User: The target is a bacterial GFA family protein.

Target sequence: MEGQCLCGAVSIQTGRRDRLDVCHCGMCRRWGGGPMLAVHCGKDSQITGLEHVKVYISSDWAERGFCDTCGTHLFYKLKGSDEYVFTAGLFQQGADFVMGSQIFIDKKPEYYTFAEQTPVMTEAEVFEKYGPP

Starting binder: GKSKKKVKKLMKKIKMYSAFLDKLFLKKLDKAKDEKEKKEIMDLFHFQKKEMDKLVKEAQELAKNYKDDSKKKLKKILKKMKDIVKAFIKMLIF

The two are predicted to dock like this:
């Protein structure tokens, strides 16, 4: 499937994906102006126009990429990793995405709610399932 | 005193987050398909583990040489460690 930034300077080619997940954490909302609708594309992505990709190191471990011309937010990834999580809105075929799950639902402000019925997890539930005992 | 008890609780949490990162790494390593993927995971973990161990050492020094601002500094370290774990968990869930 194909995606691009608003101005077209950056384009993404990746394998087909049919699912997105939602992160309501404060950092995602501050970065994008809303929750991140995320598509995990793994290692099978190719980015054209890398000279236009600016990277912000949002923590010692996380990087967030955006287009230096139009500002379009592109990806979240771990520092040193070649696995990419792209924003769902980049992809032309993205109308076919199905919403999978929503994480950090307790960090979601009350002024929005998705109508989709999905699994949700609070920060505590995320840490209980994936974190230390 | 009461401040020493709170510092011990903070140190317990800091060590728990460090141990949890080791657990996440071992889980990811266990799912590796070949030696190339194992090496990539080990290189990534090695880089990130160095930073986590640095934070644990800093916390241990603050607890050993307790001062009036040690509790605030330990809470900042704990927040950094929680943020590291959140970053890994996001990649696992996504």
């Amino acid at each position: 499937m194909e995606g691009q930034c608003l101005c077209g300077a950056v384009s993404i080619q990746t394998g087909r994906r049919d699912r997105l997940d939602v992160c309501h954490c404060g950092m995602c909302r501050r970065w994008g102006g809303g929750p991140m609708l995320a598509v995990h594309c793994g290692k099978d992505s190719q980015i054209t126009g890398l000279e236009h990709v600016k990277v912000y190191i949002s923590s010692d471990w996380a990087e967030r990429g955006f287009c230096d011309t139009c500002g379009t937010h592109l990806f979240y990834k771990l520092k040193g990793s070649d696995e990419y999580v792209f924003t769902a809105g980049l992809f032309q075929q993205g109308a076919d995405f199905v919403m999978g799950s929503q994480i950090f639902i307790d960090k979601k402000p009350e002024y929005y709610t998705f109508a989709e019925q999905t699994p949700v997890m609070t920060e505590a539930e995320v840490f209980e399932k994936y974190g230390p005992p | 005193g009461k401040s020493k008890k709170k510092v011990k609780k903070l140190m317990k949490k800091i060590k728990m987050y460090s141990a949890f990162l080791d657990k996440l790494f071992l889980k990811k390593l266990d799912k590796a398909k070949d030696e190339k993927e194992k090496k990539e995971i080990m290189d990534l973990f090695h880089f990130q583990k160095k930073e986590m161990d640095k934070l644990v050492k800093e916390a241990q020094e603050l607890a050993k040489n307790y001062k009036d601002d040690s509790k605030k500094k330990l809470k900042k370290i704990l927040k950094k460690m929680k943020d590291i774990v959140k970053a890994f968990i996001k990649m696992l869930i996504f």

All structures and outcomes here are computed predictions about the interface, not measurements.

The first trial changes glutamate 40 to lysine, lysine 82 to glutamine, isoleucine 89 to valine and isoleucine 93 to methionine. Glu40 pairs with target Lys43, Lys82 grazes target Phe127, and both isoleucines touch target Val126 and Tyr130. Does affinity improve?

Model: No, predicted affinity is poorer, and no reliable pose emerges. Lys40 may repel target Lys43, though no substitution is tested alone. The start remains the working design.

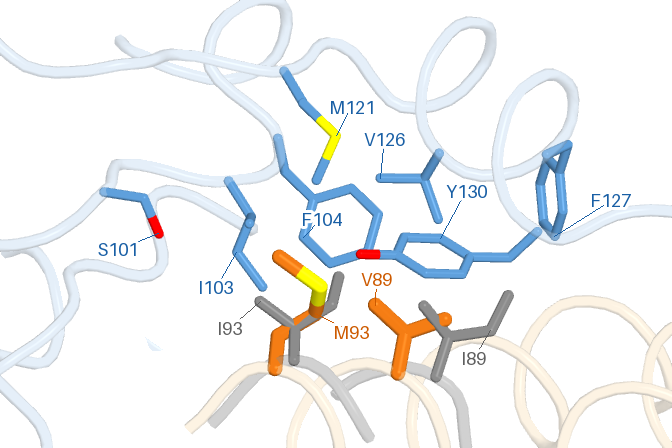
Isoleucine 89 to valine and isoleucine 93 to methionine near target Val126 and Tyr130, with old side chains gray, new ones orange and target residues blue. These views use one predicted model apiece and draw its polar contacts as dashes; the text follows the consensus of the predictions, so the two can differ.

User: Would I regret methionine 16 to leucine, glutamate 37 to leucine and methionine 91 to phenylalanine? Met16 touches target Pro132, Glu37 has no steady partner, and Met91 nestles among target Tyr76, Leu78, Glu83 and Val85.

Model: Probably; predicted binding worsens. The binder's placement is uncertain, but a rigid ring may not fit where flexible Met91 does.

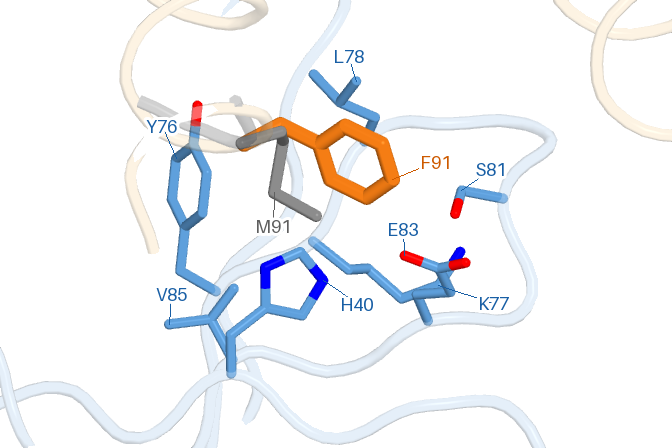
Methionine 91 to phenylalanine, near target Tyr76, Leu78 and Val85.

User: Glu51, in the binder's second helix, rests against target Trp61. Would glutamate 51 to aspartate help engagement?

Model: Yes, it is predicted to help. Aspartate keeps Trp61 and adds a salt bridge to target Lys79, perhaps because the shorter chain positions its charge better. This becomes the working design.

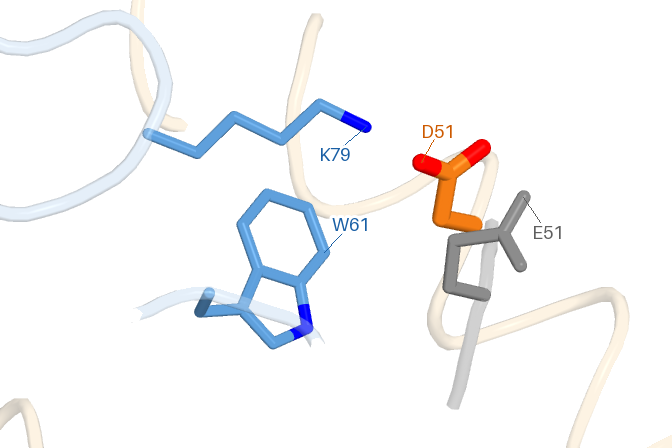
Glutamate 51 to aspartate, with target Trp61 and Lys79.

User: Does tyrosine 17 to leucine, in the first helix, do anything? The ring currently touches target Pro132.

Model: Yes, it weakens modelled binding. Leucine meets target Phe127 instead, and Asp51 loses its new salt bridge, suggesting the binder settles differently. Tyrosine stays.

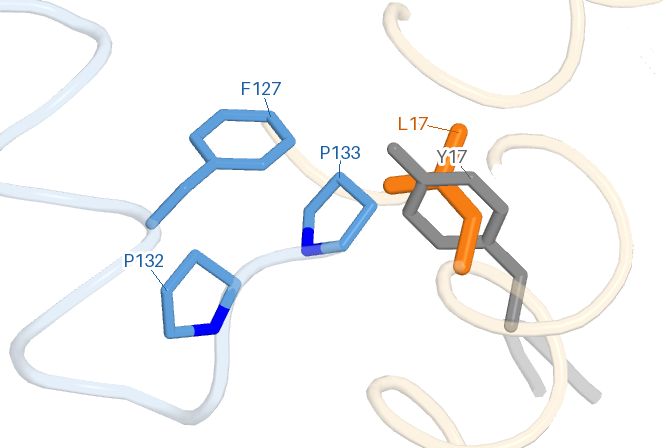
Tyrosine 17 to leucine, near target Phe127 and Pro132.

User: Is binding better or worse after alanine 19 to valine, phenylalanine 20 to methionine, glutamine 48 to methionine and phenylalanine 94 to leucine? Ala19 has no steady contact. On the target, Phe20 covers Tyr130 through Pro132, Gln48 touches Trp61 and Lys79's backbone, and Phe94 occupies a pocket including Cys23, Ala38 and Ile103.

Model: Better, by prediction. Val19 reaches target Pro132, Met20 meets Phe127, Met48 keeps Trp61 and Leu94 stays in the pocket. Binder Leu24 and Lys27 also gain target Tyr130. Improved nonpolar fit may explain it, but the credit is shared, and all four carry forward.

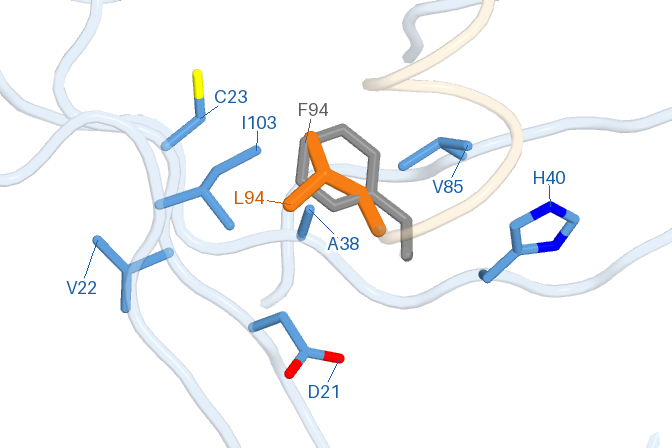
Phenylalanine 94 to leucine, among target Asp21, Cys23, Ala38 and Ile103.

User: Sort this as stronger, weaker or unchanged: lysine 90 to tyrosine, methionine 91 to isoleucine and leucine 92 to arginine. In this third helix, Lys90 lies along target Cys23, Tyr76 and Phe104, Met91 touches target Leu78, and Leu92 meets target Tyr130.

Model: A much weaker predicted binder, with no dependable pose. A ring, a branch and a charge may together disrupt this closely fitted stretch.

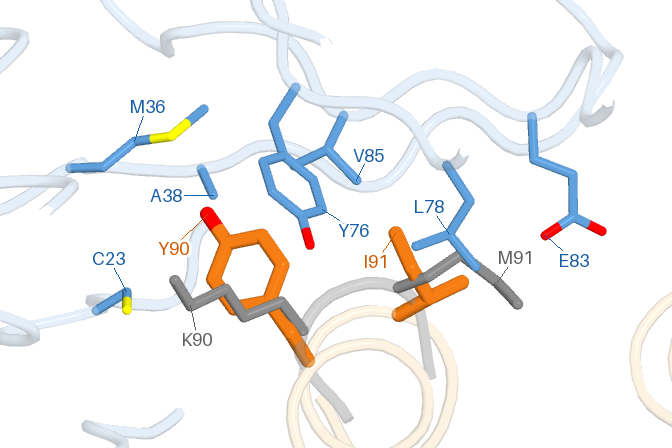
Lysine 90 to tyrosine and methionine 91 to isoleucine, near target Cys23, Tyr76 and Leu78.

User: Do lysine 80 to tyrosine and leucine 92 to valine give better affinity? Lys80 brushes target Asp60, and Leu92 touches target Tyr130.

Model: No, predicted affinity is far poorer, and placement is again unreliable. Losing a positive charge near Asp60 could matter, as could valine's shorter reach.

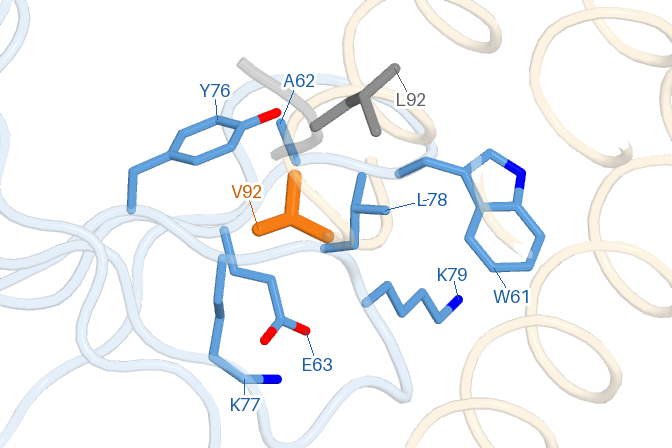
Leucine 92 to valine, laid onto the earlier pose, with target Trp61, Tyr76 and Leu78.

User: Would I regret pairing leucine 92 to valine with methionine 48 to valine? The old residues touch target Tyr130 and Trp61, respectively.

Model: Probably; computed binding gets worse. Val92 has no steady partner and Val48 only grazes target Leu78. Both seem too short for those aromatic rings.

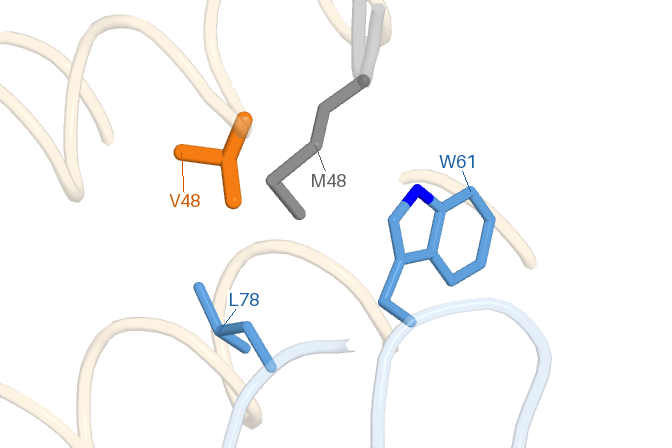
Methionine 48 to valine, with target Trp61 and Leu78.

User: Binder Glu37 sits near the like charge of target Glu83. Would glutamate 37 to aspartate help?

Model: No, predicted engagement seems unaffected. Aspartate pairs with target Lys43 but remains near Glu83, so the new attraction apparently adds little. Glutamate stays.

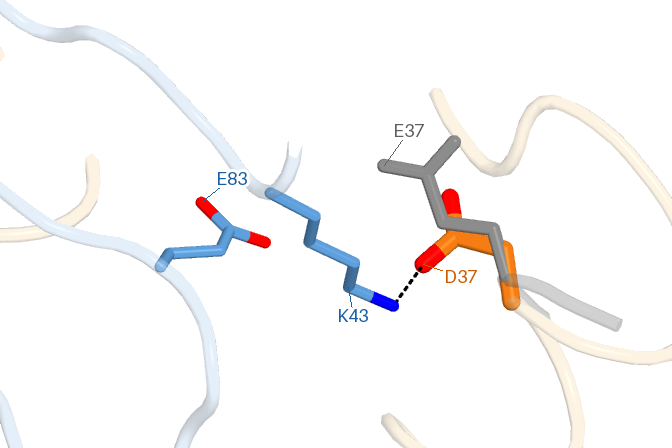
Glutamate 37 to aspartate, with target Lys43 and Glu83.

User: Do leucine 24 to arginine, phenylalanine 47 to glycine and leucine 94 to glutamate affect binding? Leu24 touches target Tyr130, Phe47 touches target Trp61, and Leu94 fills the pocket.

Model: Yes, they greatly weaken it in the prediction, leaving no trustworthy pose. Glutamate would bring negative charge into a largely nonpolar pocket beside target Asp21, and glycine may loosen the helix.

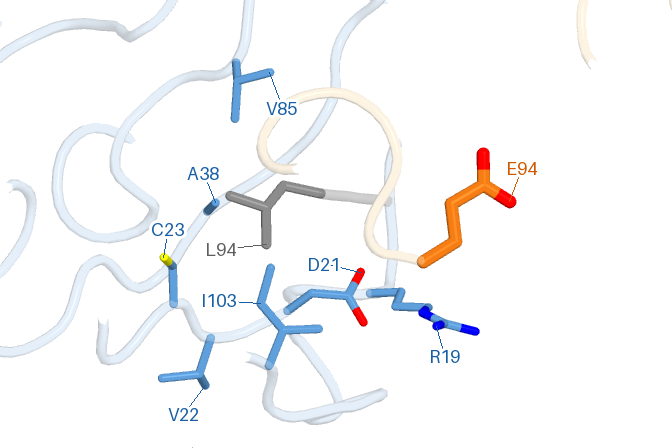
Leucine 94 to glutamate, laid onto the earlier pose, near target Asp21, Cys23 and Ile103.

User: Better or worse after methionine 48 to leucine and isoleucine 89 to valine? Met48 leans on target Trp61, and Ile89 on target Val126 and Phe127.

Model: Worse, the prediction suggests. Leu48 keeps Trp61 and adds target Leu78, but Val89 only skims target Ile103 and Val126. That thinner packing is a plausible cause.

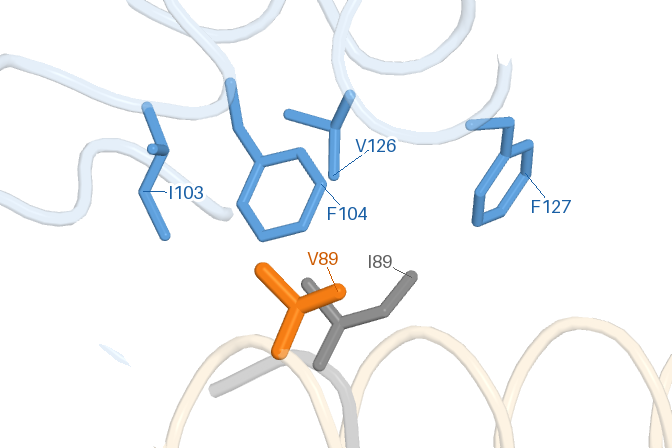
Isoleucine 89 to valine, near target Ile103, Val126 and Phe127.

User: Stronger, weaker or unchanged for phenylalanine 47 to glycine, isoleucine 93 to leucine and leucine 94 to glutamine? Phe47 meets target Trp61, Ile93 meets target Ile103 and Tyr130, and Leu94 sits in the pocket.

Model: Much weaker, as modelled. Leu93 keeps its partners, but Gly47 hardly reaches Trp61 and Gln94 merely brushes target Asp21. The pocket may disfavor even uncharged polar groups, though glycine could share the blame.

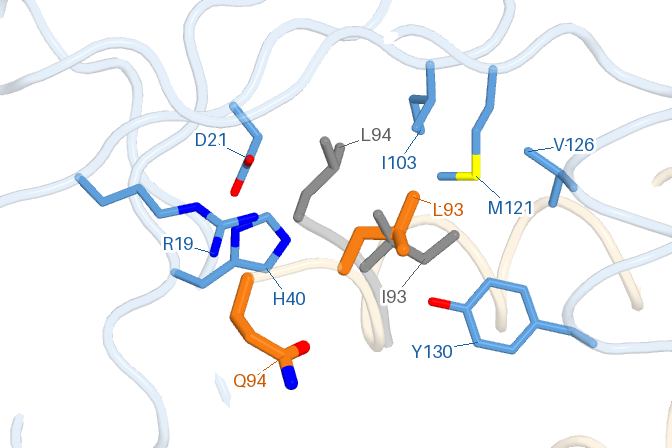
Isoleucine 93 to leucine and leucine 94 to glutamine, near target Asp21, Ile103 and Tyr130.

User: Do tyrosine 17 to tryptophan and methionine 48 to valine improve affinity? Tyr17 now touches target Phe127, and Met48 touches target Trp61.

Model: No, expected affinity is far poorer. Trp17 keeps Phe127, but Val48 has no steady contact, and binder Met16 and Val19 lose target Pro132. The larger ring may shift the first helix while valine leaves a gap.

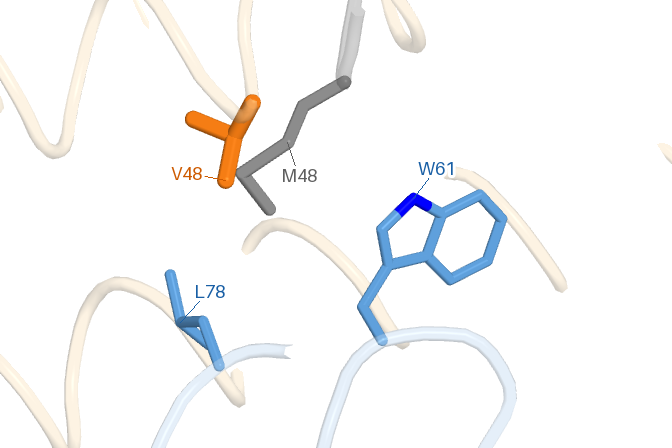
Methionine 48 to valine, beside target Trp61 and Leu78.

User: Would I regret glutamate 40 to aspartate and phenylalanine 47 to alanine? Glu40 pairs with target Lys43 near Asp82, and Phe47 rests on target Trp61.

Model: No, predicted binding improves, and both join the working design. The partners are unchanged, so contacts don't explain the gain. Position 47 seems not to need a ring, and alanine suits a helix better than glycine does.

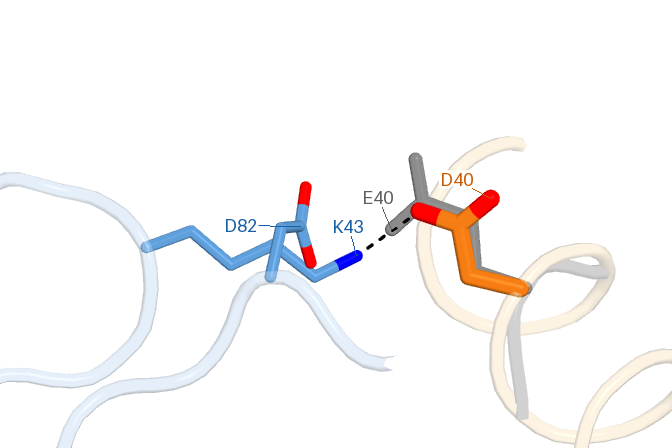
Glutamate 40 to aspartate, with target Lys43 and Asp82.

User: Would lysine 80 to arginine, isoleucine 84 to methionine and isoleucine 93 to phenylalanine help? Lys80 currently lacks a steady partner, Ile84 touches target Trp61, and Ile93 touches target Ile103.

Model: Yes, they are predicted to help. Arg80 forms a salt bridge with target Asp60, Met84 keeps Trp61, and Phe93 meets target Met121 and Tyr130. Arginine's reach and phenylalanine's broad face may both contribute. All three are kept.

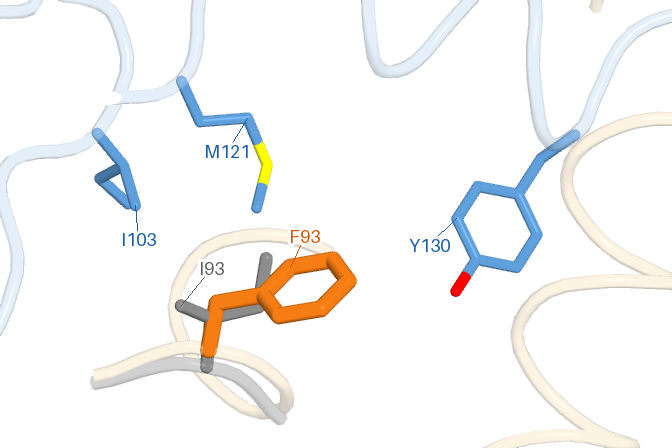
Isoleucine 93 to phenylalanine, with target Ile103, Met121 and Tyr130.

User: Binder Lys28 forms a salt bridge with target Glu83. Does lysine 28 to arginine do anything?

Model: Not really, it is neutral in the prediction. Arginine makes the same bridge, so either positive side chain seems adequate. Lysine stays.

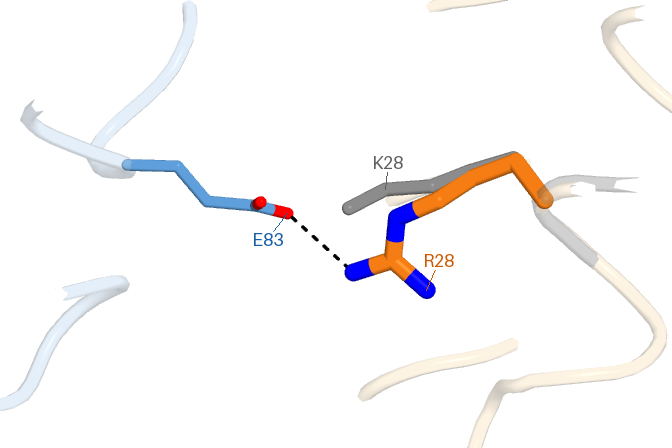
Lysine 28 to arginine, with target Glu83.

User: Better or worse after tyrosine 17 to phenylalanine, methionine 20 to glutamine, phenylalanine 88 to isoleucine and leucine 94 to tyrosine? Tyr17 and Met20 touch target Phe127, Phe88 touches target Leu78, and Leu94 holds the pocket.

Model: Far worse, as computed. Phe17 keeps Phe127 and Gln20 hydrogen-bonds to its backbone, but Ile88 scarcely reaches Leu78 and Tyr94 loses most pocket contact. Since phenylalanine fits there, tyrosine's hydroxyl may be the difficulty, though nothing isolates it.

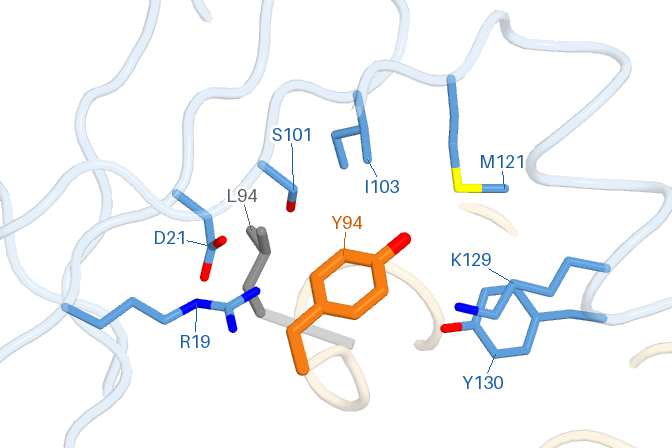
Leucine 94 to tyrosine, with the old binder laid onto the new pose, near target Asp21 and Ile103.

User: Which design is best overall, and what does this target want?

Model: The best is the working design that gained Arg80, Met84 and Phe93. It is predicted to bind far better than the start, with a confidently modelled interface.

Its sequence: GKSKKKVKKLMKKIKMYSVMLDKLFLKKLDKAKDEKEKKDIMDLFHAMKKDMDKLVKEAQELAKNYKDDSKKKLKKILKRMKDMVKAFIKMLFL

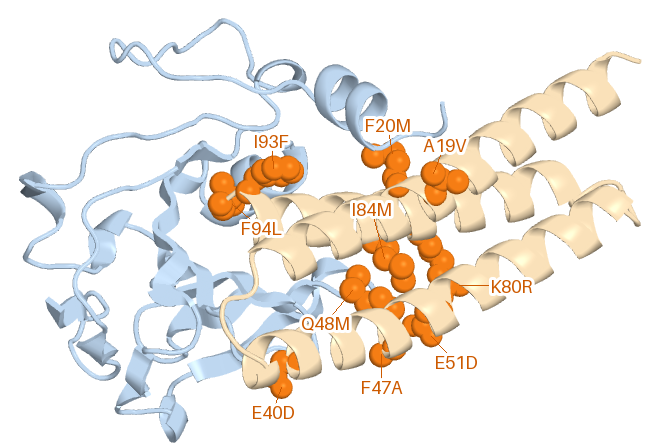
The final complex, with target pale blue, binder pale orange and side chains that differ from the start as orange spheres.

The predictions favor a largely nonpolar interface centered on the binder's third helix and tip: Leu94 in the target's Cys23, Ala38 and Ile103 pocket, Phe93 against Met121 and Tyr130, Ile89 against Val126, Phe88 and Met91 against Leu78, and the long chain of Lys90 along Tyr76 and Phe104.

Target Trp61 is best served by small Ala47, flexible Met48 and Met84, and Asp51, while binder Tyr17, Val19 and Met20 cover target Phe127 and Pro132. Around the edges, the predictions favor opposite charges: binder Asp40, Arg80 and Lys28 facing target Lys43, Asp60 and Glu83, respectively.

They disfavor leucine at binder position 17 and, on evidence from combined substitutions only, polar side chains at 94, valine at 48, 89 or 92, glycine at 47, and rings or branching at 90 and 91.